The target is a DsrE family protein: MGRQLPRADVLLAVMGGPHVNDTVTSAVRLAQALLERGATVQIWTCGHATGLTKQSLGGSKPRNLENWEYDYPSSAMLAKELLDSFPEQLTWYSCRFCTEERGSQPHIEQIRLRPPFKFTEHLDAVDNALFLGVC

The starting design is an 83-residue minibinder: GPPIEFAIRHAIPESYEAQYRAIQSLAQSVLWMSIRGERDESGRPIYAVRLPVPRDIDEGLLERRIEEFRALMGPGESEVRRV

Co-folded model of the target and the binder:
């Protein structure tokens, strides 16, 4: 008997695309809004989106010369901060095949790798799945 | 103006790969979409897909992507409506 995924209210899926950085930022902001309202959330990343939680991204992006005073977090730091803030409400999954194919490992430690042929188990575990595509 | 919305109801194929490829293909063609599991009037499981899109979307291209989704999902009852 296999392990069942915990239920969640919402799955937020980023399936890749040419503007994946903006899409991940939008997914994190939406997830935060849902989590602050008490929802339980799964995140799924695939394609280029798997690269956005790599440990090698570090904590910060290079500073913008026009706005030197701002220290913008990397996508990996945004994900870590969200997971640290909502450890009982948020689970973040990344596609194992895309991670291996694109060299997106190692992820930050809170990311769980999942094979894409198990994706329907994630759909079955949530009340609603929202897919963020081309931005 | 308000966004337009398409609603798709489609029988769930047994193949996990068919489902994943269909969902991936459609999701990459839209800004966002939602999928909810429902049952039809006979109690069979279906996916209810909602596609709210900007009013200036190329509707012809979007409808072609919806037809590709239906083809990848395979045989079974399906319905597409503009809401």

The binder's strand 2 pairs with a target strand, M33 and I35 making backbone hydrogen bonds to target F131 and A129. Loop residues V30 and L31 extend the pairing to target V134 and G133. Alongside, binder helix 1 covers a largely hydrophobic surface that includes target M15, C46, F117, F119 and F131.

All structures here are predicted, and every outcome is computed from them rather than measured. Each mutant is built on and compared with the baseline, the best design so far. Residues belong to the binder unless marked as the target's.

## Mutant 1: R36->M

R36, on strand 2, grazes target D127 and N128. With R36->M in place, the binder is predicted to underperform the baseline by a wide margin. No reliable bound arrangement emerges, but a nonpolar side chain may be a poor partner for this polar, acidic spot.

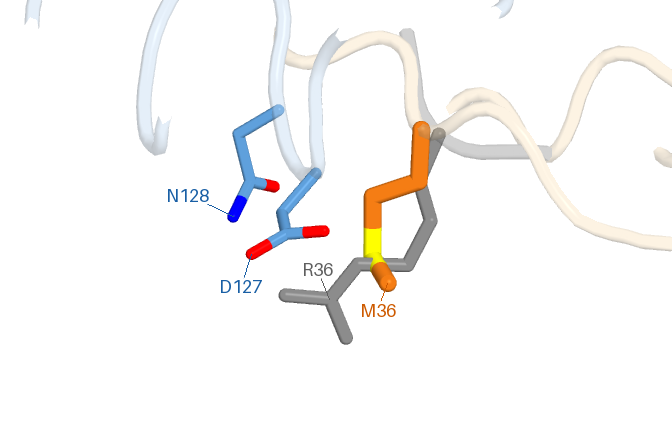
R36->M near target D127 and N128, with the old side chain gray, the new one orange and target residues blue. Only one of the repeated predictions is pictured each time, with dashes for its possible hydrogen bonds; only those that persist from model to model count as bonds in the text.

## Mutant 2: G37->K

G37, also on strand 2, has no consistent target contact. Predicted affinity with G37->K shows an improvement over the baseline. The lysine forms a salt bridge with target D124, the likely source of the gain, and is carried forward.

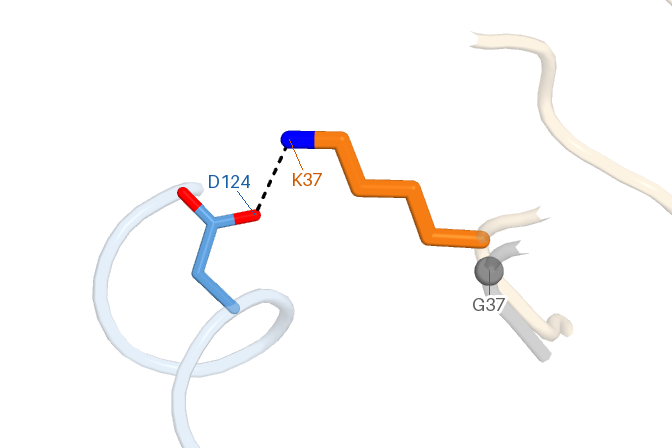
G37->K beside target D124.

## Mutant 3: I23->T/A27->I/V30->Y

In helix 1, I23 and A27 both rest against target F131, and A27 also meets target M15. V30 pairs with the backbone of target V134. Modelled binding with these mutations worsens sharply, and the binder cannot be placed with confidence. Threonine may weaken hydrophobic packing, or isoleucine may crowd an alanine-sized space, but the three effects cannot be separated.

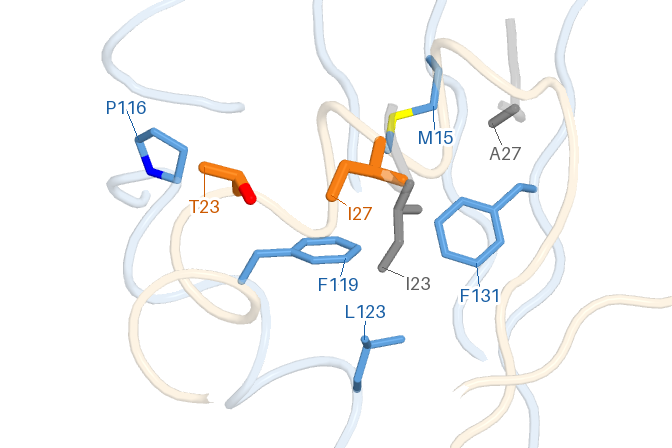
I23->T/A27->I laid onto the baseline pose, with target M15, F119 and F131.

## Mutant 4: S29->V

S29 lies at the end of helix 1 and makes no lasting target contact. Under S29->V, predicted binding is severely impaired. Valine makes no steady contact either, yet A27 leaves target F131, and Q28 and V30 lose their hydrogen bonds to target M15 and V134. A beta-branched side chain, which forks close to the backbone, may distort the helix end and displace its neighbours.

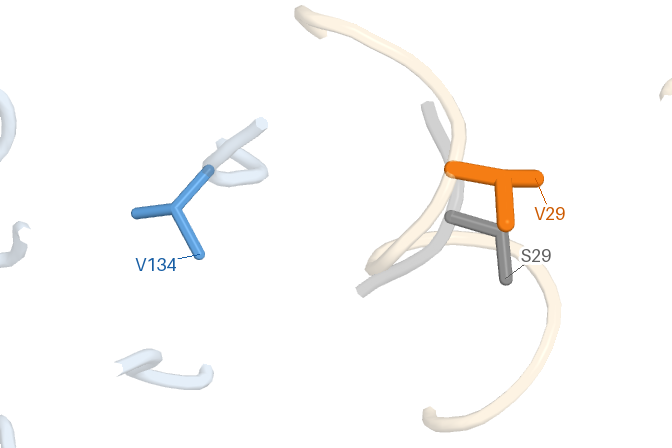
S29->V, shown with target V134.

## Mutant 5: Q28->Y/M33->D

Q28, in helix 1, lies against target M15 and hydrogen-bonds to its backbone. M33 holds target F131 through both backbone and side chain. In this mutant, computed recognition of the target is far poorer, with no trustworthy pose. Placing a charge against an aromatic ring is plausibly costly, though the bulky tyrosine could contribute.

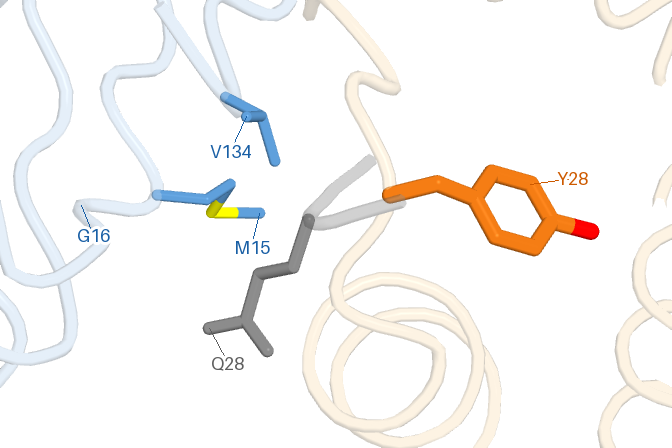
Q28->Y laid onto the baseline pose, with target M15, G16 and V134.

## Mutant 6: Q24->H

Q24, in helix 1, only brushes target M15, C46 and C98. Q24->H is expected to leave binding about as it is. Histidine fits more closely against target M15 and C46, while Q28 loses its hydrogen bond to target M15, so gain and loss may cancel. The baseline keeps Q24.

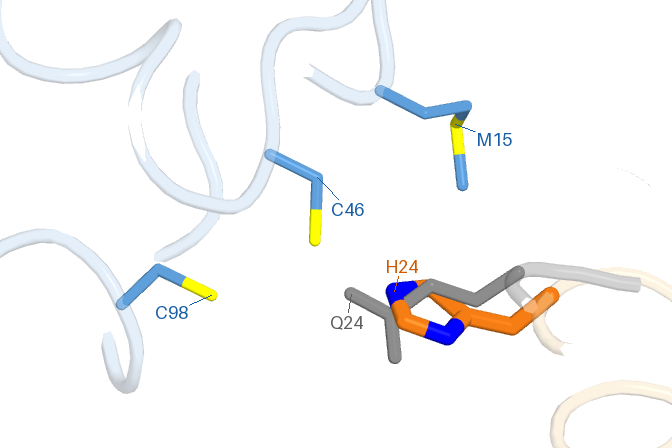
Q24->H among target M15, C46 and C98.

## Mutant 7: Y16->P/Y20->I

Early in helix 1, Y16 covers target F117 and T120, while Y20 reaches target W44, C46, P116 and F119. With both mutations in place, the binder is predicted to outperform the baseline, and the pair is carried forward.

I20 now sits against target F117, F119 and T120, and P16 just skims target T120. The gain comes despite A27 losing its packing with target M15, and Q28 and V30 their hydrogen bonds to the target. Isoleucine may fit this aromatic patch well, and proline is often comfortable at the start of a helix, but neither can be credited alone.

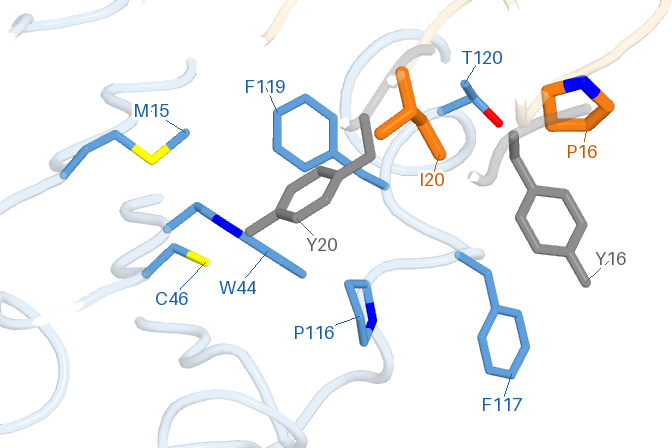
Y16->P/Y20->I with target W44, C46, P116, F117, F119 and T120.

## Mutant 8: I35->F

I35 pairs with the backbone of target A129 and leans on target F131. Predicted affinity with I35->F shows a steep decline from the baseline. Phenylalanine keeps both contacts and W32 gains one with target L132, but A27 loses its packing with target F131, as does R36 with target N128. The ring is probably too large to fit without shifting the surrounding interface.

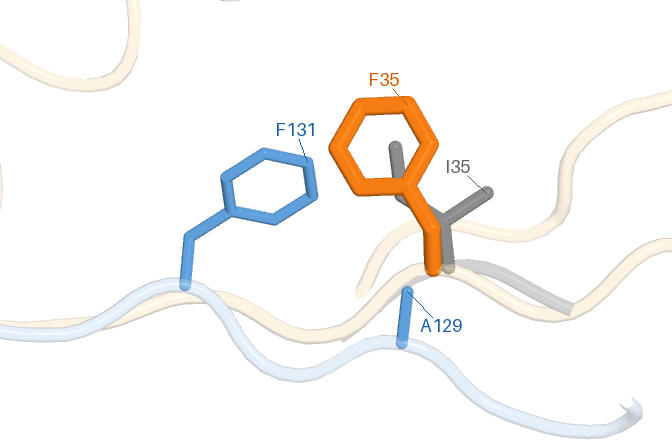
I35->F beside target A129 and F131.

## Mutant 9: L31->V/Y47->L

L31 hydrogen-bonds to target G133 through its backbone, and Y47, on strand 3, lightly touches target L123. Computed binding with this pair worsens greatly. V31 keeps the hydrogen bond, L47 has no steady contact, and helix residues Q19 and A27 come away from target T120 and F131. Either mutation might alter how the helix is supported.

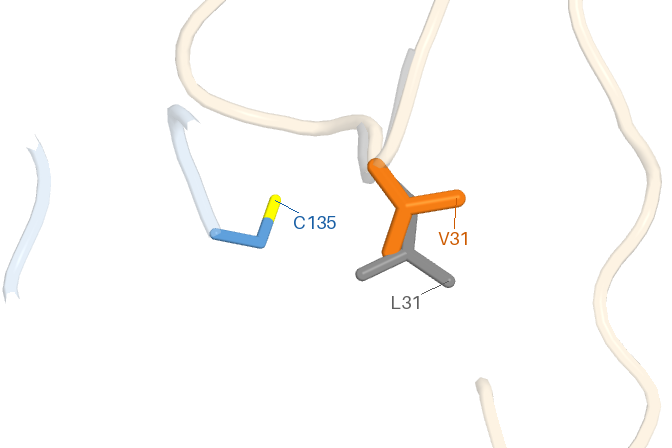
L31->V near target C135.

## Mutant 10: S15->A/I20->F/W32->L

Loop residue S15 has no regular target partner. I20 contacts target F117, F119 and T120, and W32, on strand 2, lies on target L130. Under these mutations, predicted binding is roughly preserved, and the baseline stands.

F20 reaches target W44, C46, P116 and F119, much as tyrosine does, and Q24 settles against target M15. A15 stays free, while L32 grazes target F131 and L132. The tryptophan seems dispensable, at least in this combination.

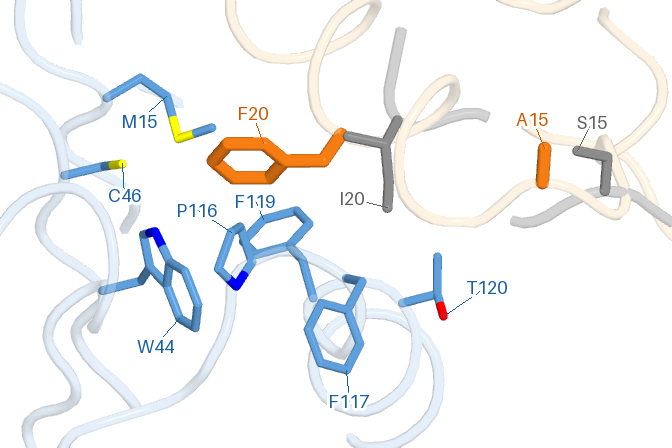
S15->A/I20->F with target W44, C46, P116, F117, F119 and T120.

## Mutant 11: L31->P

L31, just ahead of strand 2, supplies the backbone bond to target G133. In the L31->P mutant, modelled recognition of the target is essentially intact. Proline, which lacks an amide hydrogen, loses that bond but rests against target V134. W32 gains a backbone bond to target F131 and packing with target L132, which may compensate. The baseline keeps L31.

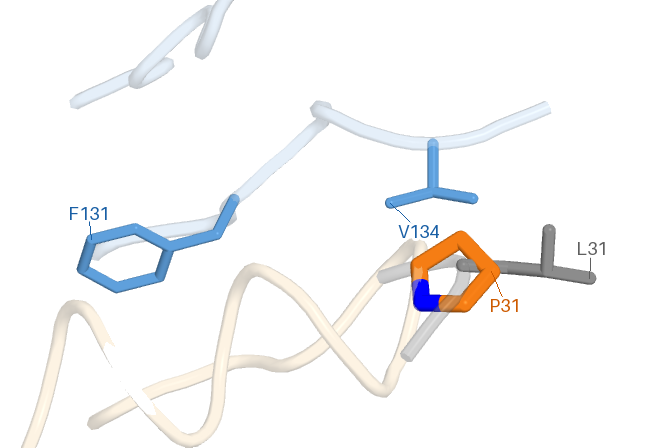
L31->P with target F131 and V134.

## Mutant 12: P3->F/Y47->W/G60->A

P3, in a loop, and G60, in helix 2, make no stable target contact, while Y47 skims target L123. These mutations are expected to weaken binding greatly. W47 packs more fully with target L123, and F3 and A60 remain out of contact, but A27 and R36 lose their packing with target F131 and N128. The larger ring may act as a wedge, or the other mutations may disturb the fold.

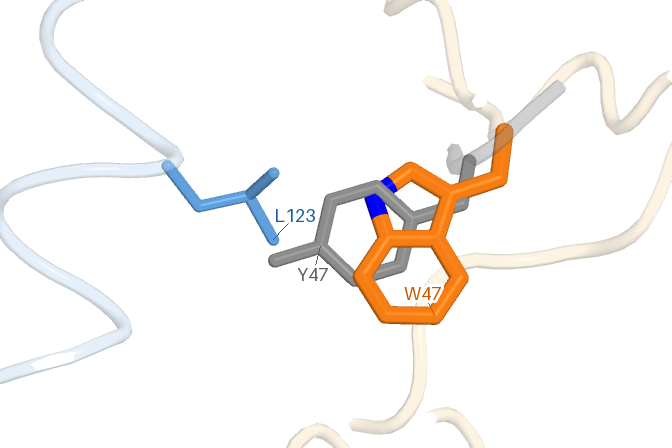
Y47->W beside target L123.

## Mutant 13: I20->M/M33->G/Y47->H

I20 occupies the patch at target F117, F119 and T120, M33 grips target F131, and Y47 brushes target L123. With all three replaced, the binder is predicted to fall far short of the baseline.

M20 moves to target W44, C46 and P116, H47 still brushes target L123, and helix 1 gains contacts with target M15 and T120. G33 keeps its backbone bond but has no side chain to cover target F131. That gap, with glycine's flexibility, is a plausible cause, though it is not isolated here.

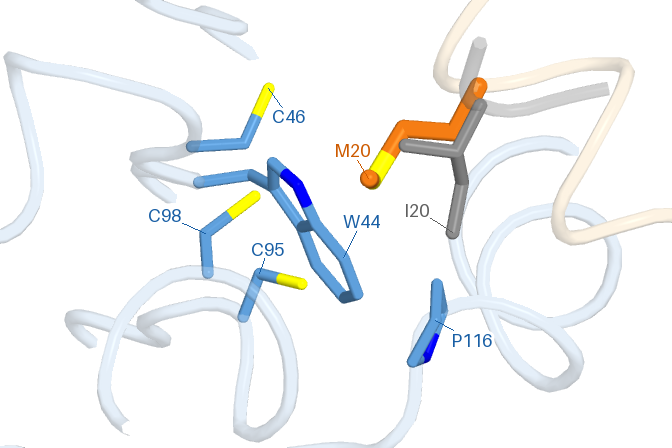
I20->M with target W44, C46 and P116, the baseline binder laid onto the mutant's pose.

## Mutant 14: S15->A/A27->N/Q28->L

S15 has no steady contact, A27 sits against target F131, and Q28 just reaches target V134. Predicted affinity for this mutant shows a large decline from the baseline, and no dependable pose is found. S15->A also appears in the neutral mutant 10, so suspicion falls on the other two. Asparagine may be too large and polar for the space beside target F131.

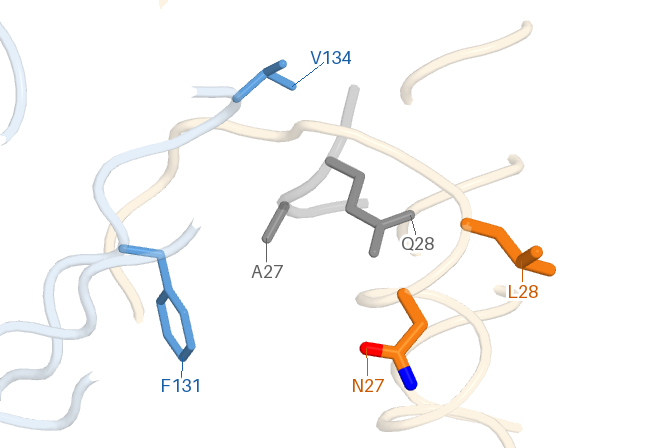
A27->N/Q28->L laid onto the baseline pose, with target F131 and V134.

## Mutant 15: Q24->K/W32->L/I35->L

Q24 grazes target M15, W32 lies on target L130, and I35 engages target A129 and F131. Predicted binding with these mutations improves, and all three join the baseline.

L35 keeps both of isoleucine's contacts, and V30 regains its backbone bond to target V134. K24 only brushes target M15 and C46, as L32 does target F131 and L132. The paired strands may sit together more comfortably, but the contacts do not reveal which mutation is responsible.

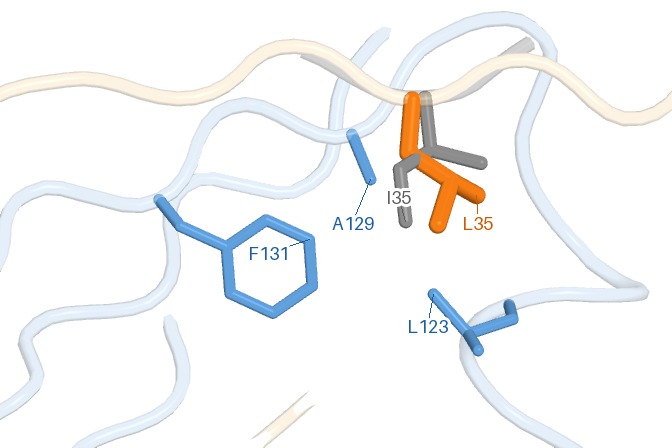
I35->L with target L123, A129 and F131.

## Mutant 16: I20->M/R36->Q

I20 touches target F117, F119 and T120, while R36 lies against target N128 and hydrogen-bonds to it. Under this pair, modelled binding is impaired, so the baseline stands. Q36 keeps both interactions, whereas M20 retains only target F119. Reduced packing is a likely cause, although the lost positive charge may also matter.

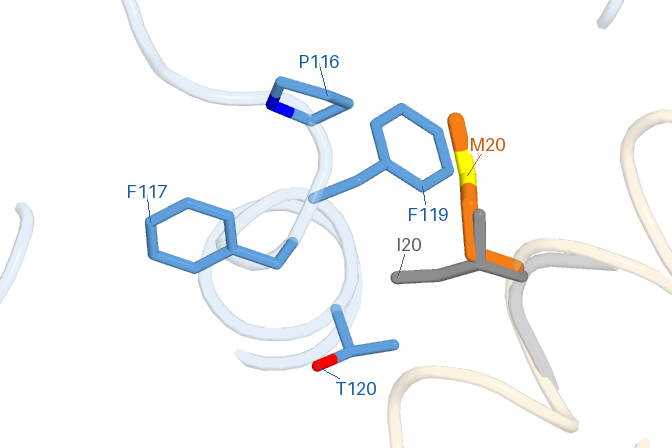
I20->M with target P116, F117, F119 and T120.

## What this target wants from a binder

The best design is mutant 15: GPPIEFAIRHAIPESPEAQIRAIKSLAQSVLLMSLRKERDESGRPIYAVRLPVPRDIDEGLLERRIEEFRALMGPGESEVRRV

It differs from the start by Y16->P/Y20->I/Q24->K/W32->L/I35->L/G37->K. Its interface is modelled with confidence, and its predicted binding is far better than the starting design's.

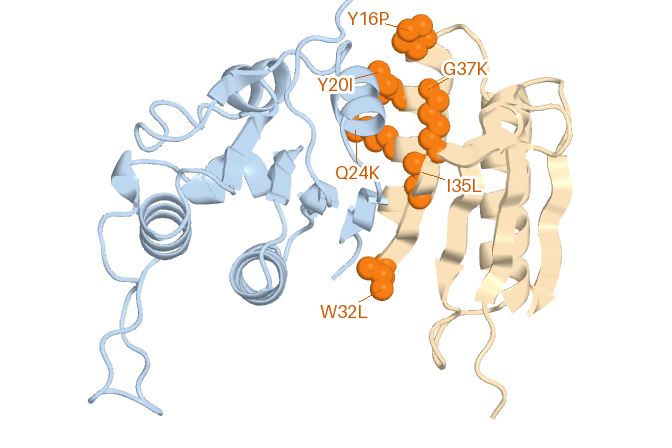
The final complex, with the target pale blue, the binder pale orange and side chains that differ from the start as orange spheres.

The predictions favor backbone pairing from positions 30, 31, 33 and 35 to target V134, G133, F131 and A129, together with a snug hydrophobic enclosure of target F131. That enclosure uses isoleucine at 23, a small alanine at 27, methionine at 33 and an aliphatic leucine or isoleucine at 35.

Nearby, they favor a hydrophobic residue at 20, where isoleucine covers target F117, F119 and T120 and phenylalanine is tolerated in combination. The polar edge suits a hydrogen-bonding side chain at 36, facing target N128, and a positive charge at 37, facing target D124. Positions 24 and 32 are more permissive.

The predictions argue against valine at 29, phenylalanine at 35 and methionine at 36, each tested alone. With less certainty, because the mutations come in groups, they also disfavor polar residues around target F131, glycine at 33, methionine at 20 and replacing Y47.